# Reviewing nanobody mutations against an acyl carrier protein

A methionine, with its flexible, sulfur-containing side chain, sits near one end of a largely hydrophobic helix in an acyl carrier protein from Methylococcaceae. That helix and its surroundings form the site for a 124-residue nanobody. All structures and outcomes here are computed, not measured, with each effect taken from a comparison of predicted interfaces.

Target: MDKNTVIAQLAAHLQHSAPEQTGELTPDTPLLDDWFAHSMEVIQMVLFLEQRFGIKLGDADISADNFETLDALSDFVLAKLAG

Starting nanobody: EVQLVESGGGLVRAGGSLRLSCAASLRFSDDNYYVVGWFRQDPGKEREFVAAILVSSGVTSYPDSVKGRFTISKDNARNAVYLQMNNLKPEDTAVYYCAVDTTGDPVNIRFDYWGQGTQVTVSS

This is the structural model for those sequences.
Amino acid sequence: MDKNTVIAQLAAHLQHSAPEQTGELTPDTPLLDDWFAHSMEVIQMVLFLEQRFGIKLGDADISADNFETLDALSDFVLAKLAG
Amino acid sequence: EVQLVESGGGLVRAGGSLRLSCAASLRFSDDNYYVVGWFRQDPGKEREFVAAILVSSGVTSYPDSVKGRFTISKDNARNAVYLQMNNLKPEDTAVYYCAVDTTGDPVNIRFDYWGQGTQVTVSS
């Protein structure tokens, strides 16, 4: 699975789970203050990641470094898939 | 039908601690995508989200108002979820509710089953 495909799936999820966000969503868009502003939005993303990609996350994976952009989050997903 | 029963509420002085328990009639396992949450409500106000845990991974989330003071945890063997509340303040006074989303829908987390609530009163 390539990175651009992962980014597209993550972006589609965010557009559906946070429909009130109207800003442009690119691989470098900062996510923490807007798209992940509320604590439940992180839980929604974790649910999506576990179901779509079949990976398991733990508390240590929930970090600013991993969740700050789609670029970072997709790298995290690819690393989990590799194993 | 899913049933949730809260316990552990009571009267405590400011700065004190309480541990709430939520016993569930459904089975928790790492294969379930249930989200269990704690909410609280003062009379005449909307319910306020307090904590959530994803049963499959154990990932937790909190609003800023309780972060660092409250901890949600799960015990799969007992089909229970707990809320440890430390450094309690008078503004934490509320009825606390346990709720579960059984749908596993990552777009719309809907807490479809609720407990009856347990009163927490923090005196100054």

Numbering runs sequentially along each chain, without an antibody scheme. Each mutant is made from the best design so far and compared with it.

At the start, the binder's CDR3 lies across target M40, I43, Q44, L47 and F48. CDR1 reaches target L47 and Q51, while CDR2 meets target S39, V46, E50 and the loop containing D59.

## V59→Y

This mutant ranks worse. The binder's CDR2 valine rests against target V46, L57, G58 and I62, whereas tyrosine keeps I62 and turns toward V42 and I43. Hydrogen bonds from binder S57, T60 and S61 disappear, suggesting that the large ring unsettles the loop.

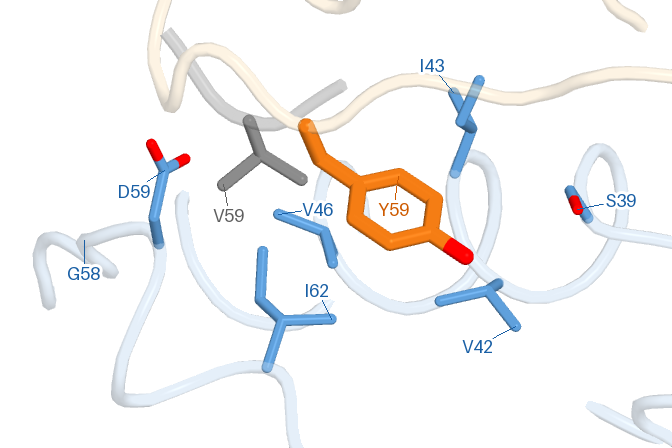
Binder V59→Y near target V42, I43, V46 and I62, with the old side chain gray, the new one orange and target residues blue. Each close-up shows one of several predicted models, with close polar atoms joined by dashes; the text goes by what most predictions agree on, which may be fewer bonds.

## F111→R

The design ranks far worse, and no reliable binding position emerges. F111 in CDR3 lies against target M40. Methionine pairs well with aromatic rings, and a charged arginine is probably a poor substitute.

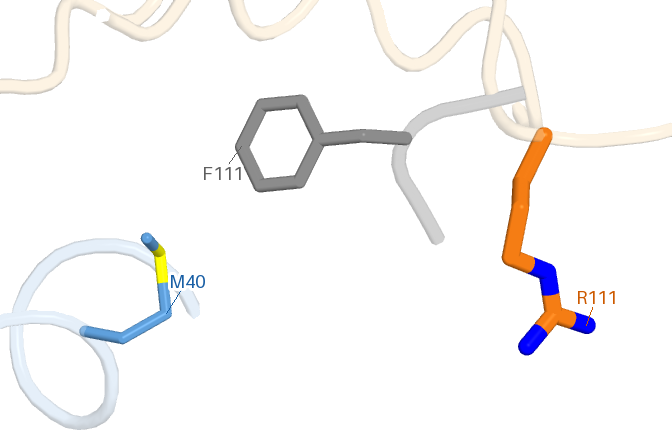
F111→R beside target M40, overlaid on the earlier design's pose.

## Y33→F and S56→R

Together these rank better, and both are carried forward. In CDR1, F33 keeps the tyrosine's contacts with target L47 and Q51 and adds E50. In CDR2, R56 replaces serine's hydrogen bond to target E50 with a salt bridge, bonds to the backbone of target I55 and leans on target K56. Binder D30 also trades its backbone bond to that lysine for a salt bridge. Charge pairing is a plausible benefit, though neither mutation is tested alone.

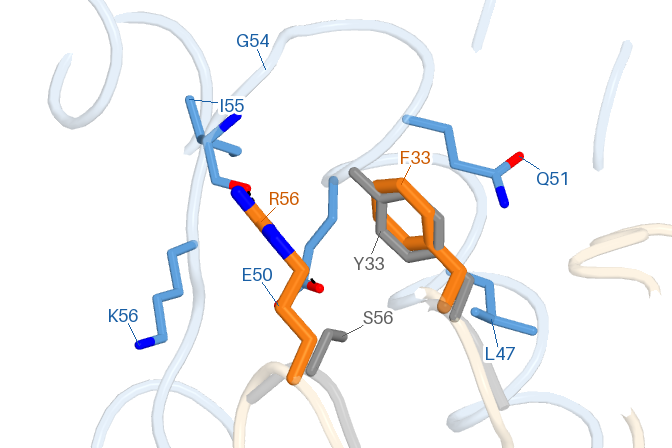
Y33→F and S56→R with target L47, E50, Q51, I55 and K56.

## R56→E, G58→R and P106→T

The combination ranks far worse and cannot be placed with confidence. E56 puts a negative charge where arginine paired with target E50. T106 removes the rigid CDR3 proline that covered target L47 and F48, and R58 adds bulk where glycine only grazed target D59. Repulsion is a likely factor, but the effects cannot be separated.

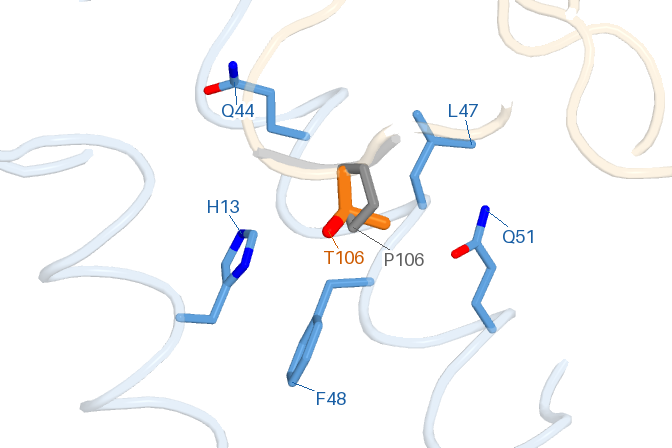
P106→T near target L47, F48 and Q51.

## A52→G and L54→Q

This CDR2 pair ranks far worse, leaving the complex uncertain. Binder A52 has only marginal contact with target M40, while L54 sits on target V46 and L47. Polar glutamine may suit that greasy surface poorly, and glycine may loosen the loop.

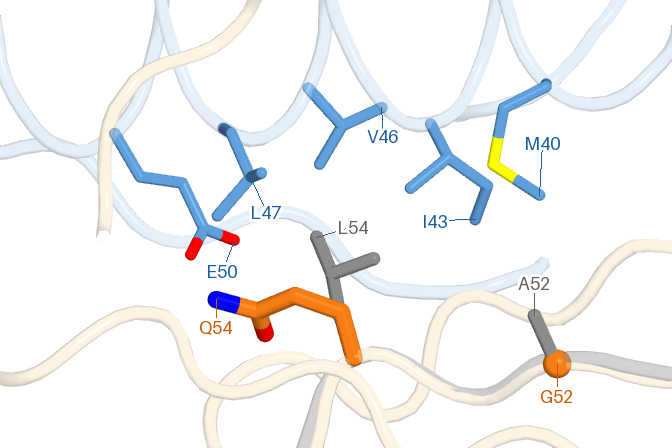
A52→G and L54→Q overlaid on the earlier pose, near target M40, V46 and L47.

## F33→L

Leucine ranks far worse. It still touches target L47 and Q51 but loses E50. Binder P106 gains target Q51, while V35, R56 and I109 lose contact with target L47, K56 and I43, respectively. A flat aromatic ring seems to support the surrounding interface in a way that a smaller, branched side chain does not.

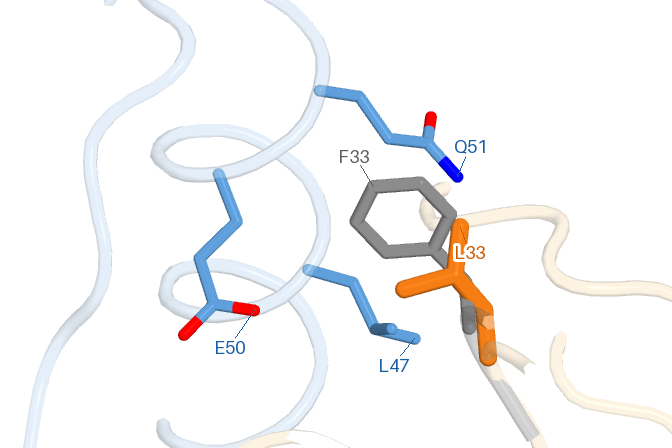
F33→L beside target L47, E50 and Q51.

## S61→E

The mutant ranks better and becomes the best design so far. At the end of CDR2, serine bonded to the backbone of target S39. Glutamate also bonds to S39, keeps target I43 and extends to V42. Binder F49 and Y62 now engage target S39 too, although V59 loses target V46. The longer side chain probably secures this end of the helix.

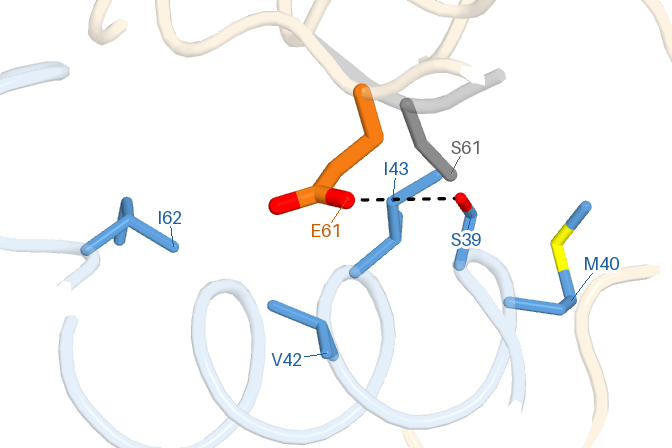
S61→E with target S39, V42 and I43.

## S29→D

The ranking is essentially unchanged, and the mutation is set aside. Neither residue at this CDR1 position holds a lasting contact, so the added charge has no evident partner on the target.

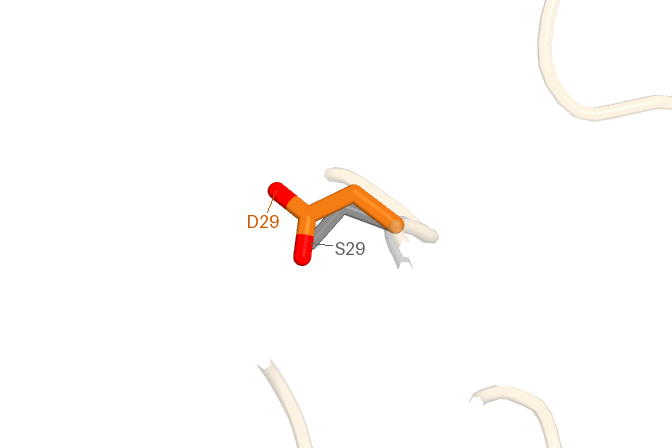
S29→D, with no target residue close enough to draw.

## F33→M and P106→I

These rank far worse, with no dependable model of the complex. Binder F33 and P106 both cover target L47 and Q51, and the proline also reaches F48. The replacements remain hydrophobic, so ring shape or loop rigidity may be what is missing. Either mutation could be responsible.

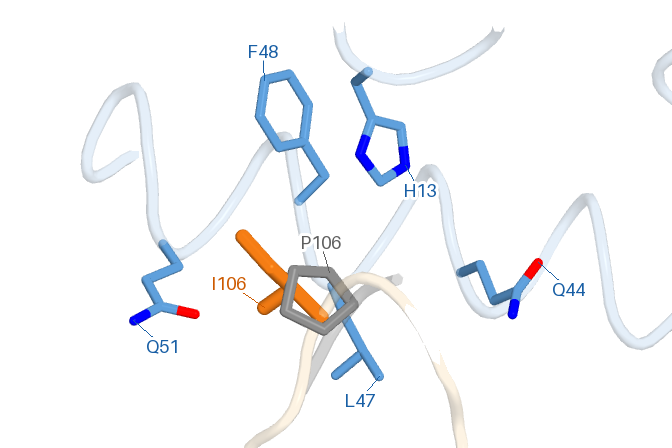
P106→I near target L47, F48 and Q51.

## V59→I

Isoleucine ranks about level with valine and is not adopted. It retains target L57, G58 and I62 and recovers V46, but binder S57 and T60 lose their hydrogen bonds to target E50 and D59. The extra packing may simply offset those losses.

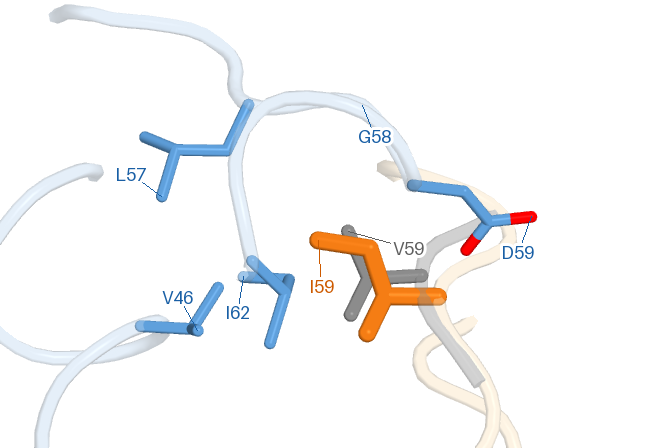
V59→I among target V46, L57, G58 and I62.

## S57→Q

This CDR2 mutation ranks worse. Glutamine preserves serine's hydrogen bond to target E50 and adds contacts with target I62 and the L57 backbone. However, the binder shifts, and F33 loses target L47, E50 and Q51, while binder Y34 picks up L47. The local gains appear to cost a more useful fit elsewhere.

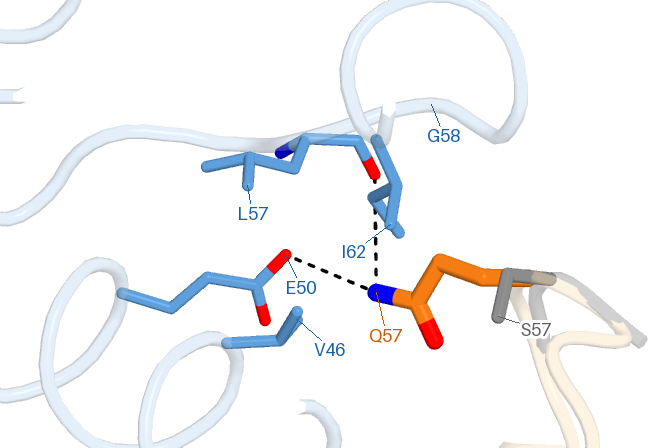
S57→Q near target E50, L57 and I62, with the old binder overlaid on the new pose.

## A52→I and S57→F

The pair ranks far worse and yields no trustworthy arrangement. Both mutations enlarge small CDR2 residues: A52 only brushes target I43, and S57 bonds to target E50. Crowding and the loss of the hydroxyl are both possible causes.

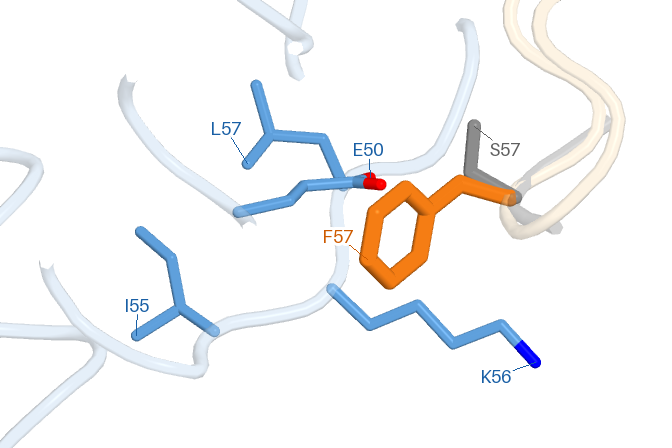
S57→F overlaid on the earlier pose, near target E50, K56 and L57.

## N32→S, G58→K and V59→H

This mutant ranks better, and all three mutations are kept. Binder position 32 stays clear of the target, and K58, like glycine, only skims target D59. H59 gives up valine's contacts with target L57 and G58, keeps I62 and hydrogen-bonds to D59.

Binder S57 exchanges its bond to target E50 for a backbone-to-backbone bond with D59. Binder R56 settles against target E50 and V107 reaches target S17, while F33 and L54 lose target E50 and L47, respectively. Polar pairing with the target loop may explain the gain, but no single mutation can take the credit.

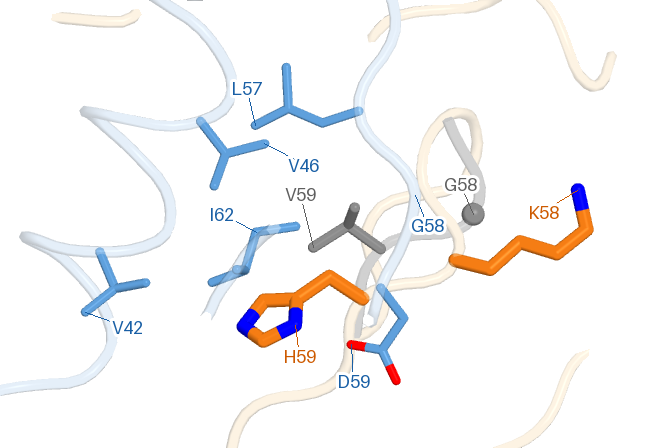
G58→K and V59→H with target L57, G58, D59 and I62.

## S57→F

On its own, this mutation ranks far worse. Phenylalanine spreads over target V46, L57, G58, D59 and I62, but serine's backbone bond to D59 is gone. Binder H59 also loses its bond to that aspartate, and F33 loses target Q51. New backbone bonds involving binder R56 and K58 do not make up for it. As with glutamine, a larger residue here seems to displace its neighbors.

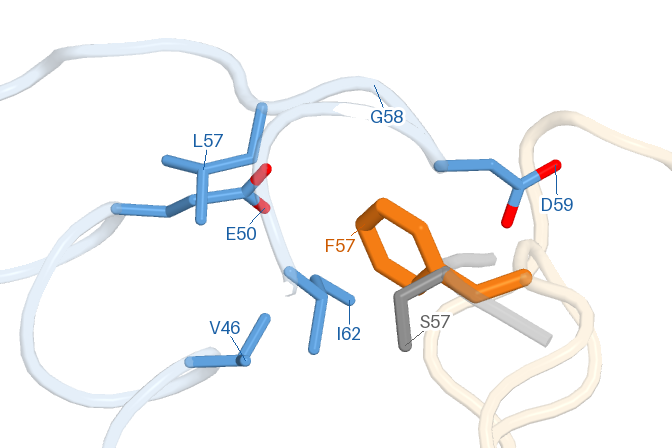
S57→F near target V46, D59 and I62, with the old binder overlaid on the new pose.

## V107→L

The ranking hardly moves, so valine stays. Both CDR3 residues touch target H16 and S17 and bond through their backbone to target Q44, an interaction that needs no particular side chain.

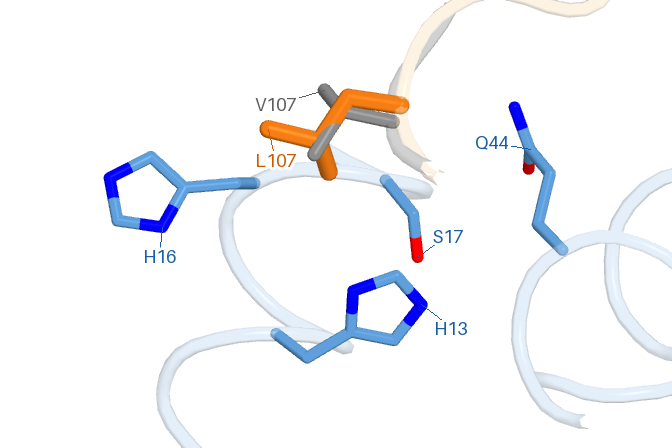
V107→L beside target H16, S17 and Q44.

## N108→D

Aspartate ranks much the same and is not retained. Like asparagine, it makes only glancing contact with target Q44 from CDR3. Binder F33 regains target E50, with no clear benefit.

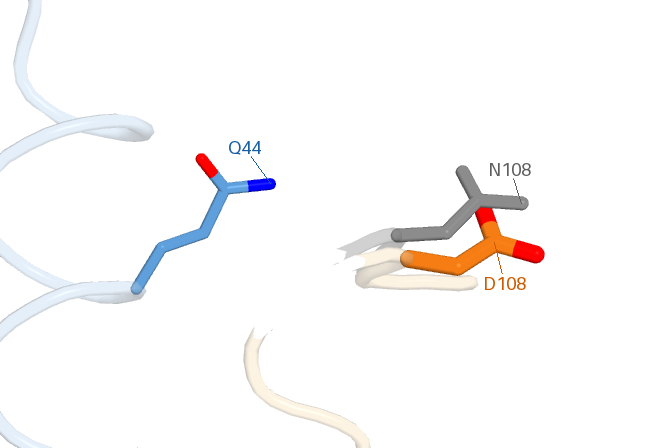
N108→D near target Q44.

## H59→V, E61→S and V107→Y

The three together rank far worse. Binder V59 returns to its hydrophobic contacts and gives up histidine's bond to target D59, and the S57 backbone bond goes too. Binder S61 no longer reaches target V42, and F49 loses target S39. Y107 keeps valine's contacts and adds target H13. Undoing the CDR2 interactions plausibly hurts, though the tyrosine could also contribute.

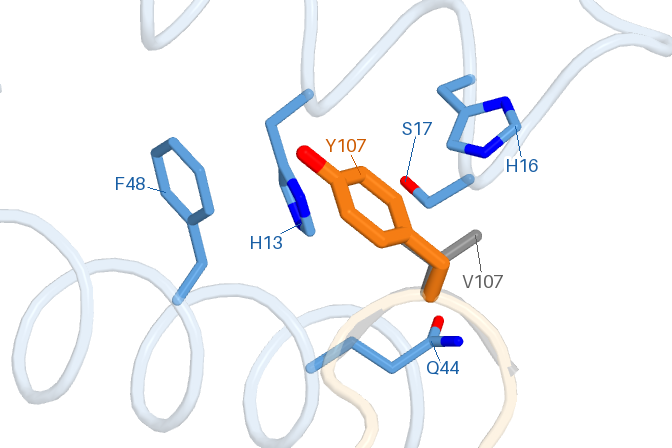
V107→Y with target H13, H16, S17 and Q44.

## The best design

The best design overall carries N32→S, Y33→F, S56→R, G58→K, V59→H and S61→E. It ranks far better than the start, and its interface is predicted with confidence.

Final nanobody: EVQLVESGGGLVRAGGSLRLSCAASLRFSDDSFYVVGWFRQDPGKEREFVAAILVRSKHTEYPDSVKGRFTISKDNARNAVYLQMNNLKPEDTAVYYCAVDTTGDPVNIRFDYWGQGTQVTVSS

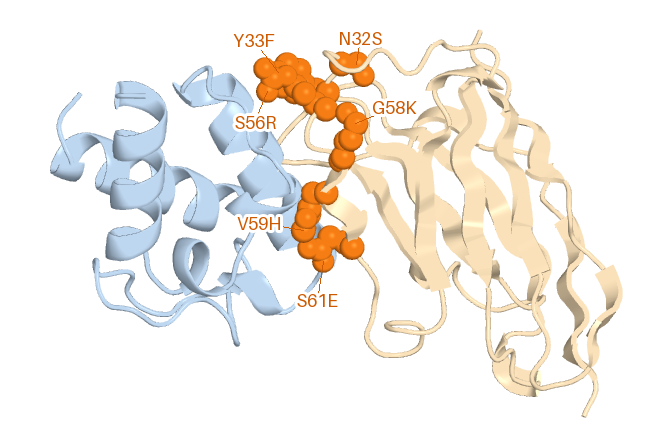
The final complex, with the target pale blue, the binder pale orange and side chains that differ from the start as orange spheres.

## What this target wants

The predictions favor a hydrophobic center with polar partners around it. Keep an aromatic ring at binder position 33 over target L47 and Q51, and F111 against target M40. Binder L54, P106 and I109 complete the cover of the helix, although the first two are mutated only in combinations and I109 is untested.

At the edges, the favored design pairs binder R56 with target E50, E61 with target S39, and H59 with target D59. Of these, only the glutamate's benefit is isolated. A small serine at binder position 57 appears to leave room for this arrangement.

Avoid bulk at binder position 57, tyrosine at 59, leucine at 33 and arginine at 111, and be wary of a negative charge facing target E50. Binder positions 29, 107 and 108 tolerate the single substitutions tried without improving. Added contacts are not expected to strengthen binding when they displace the packing and hydrogen bonds around them.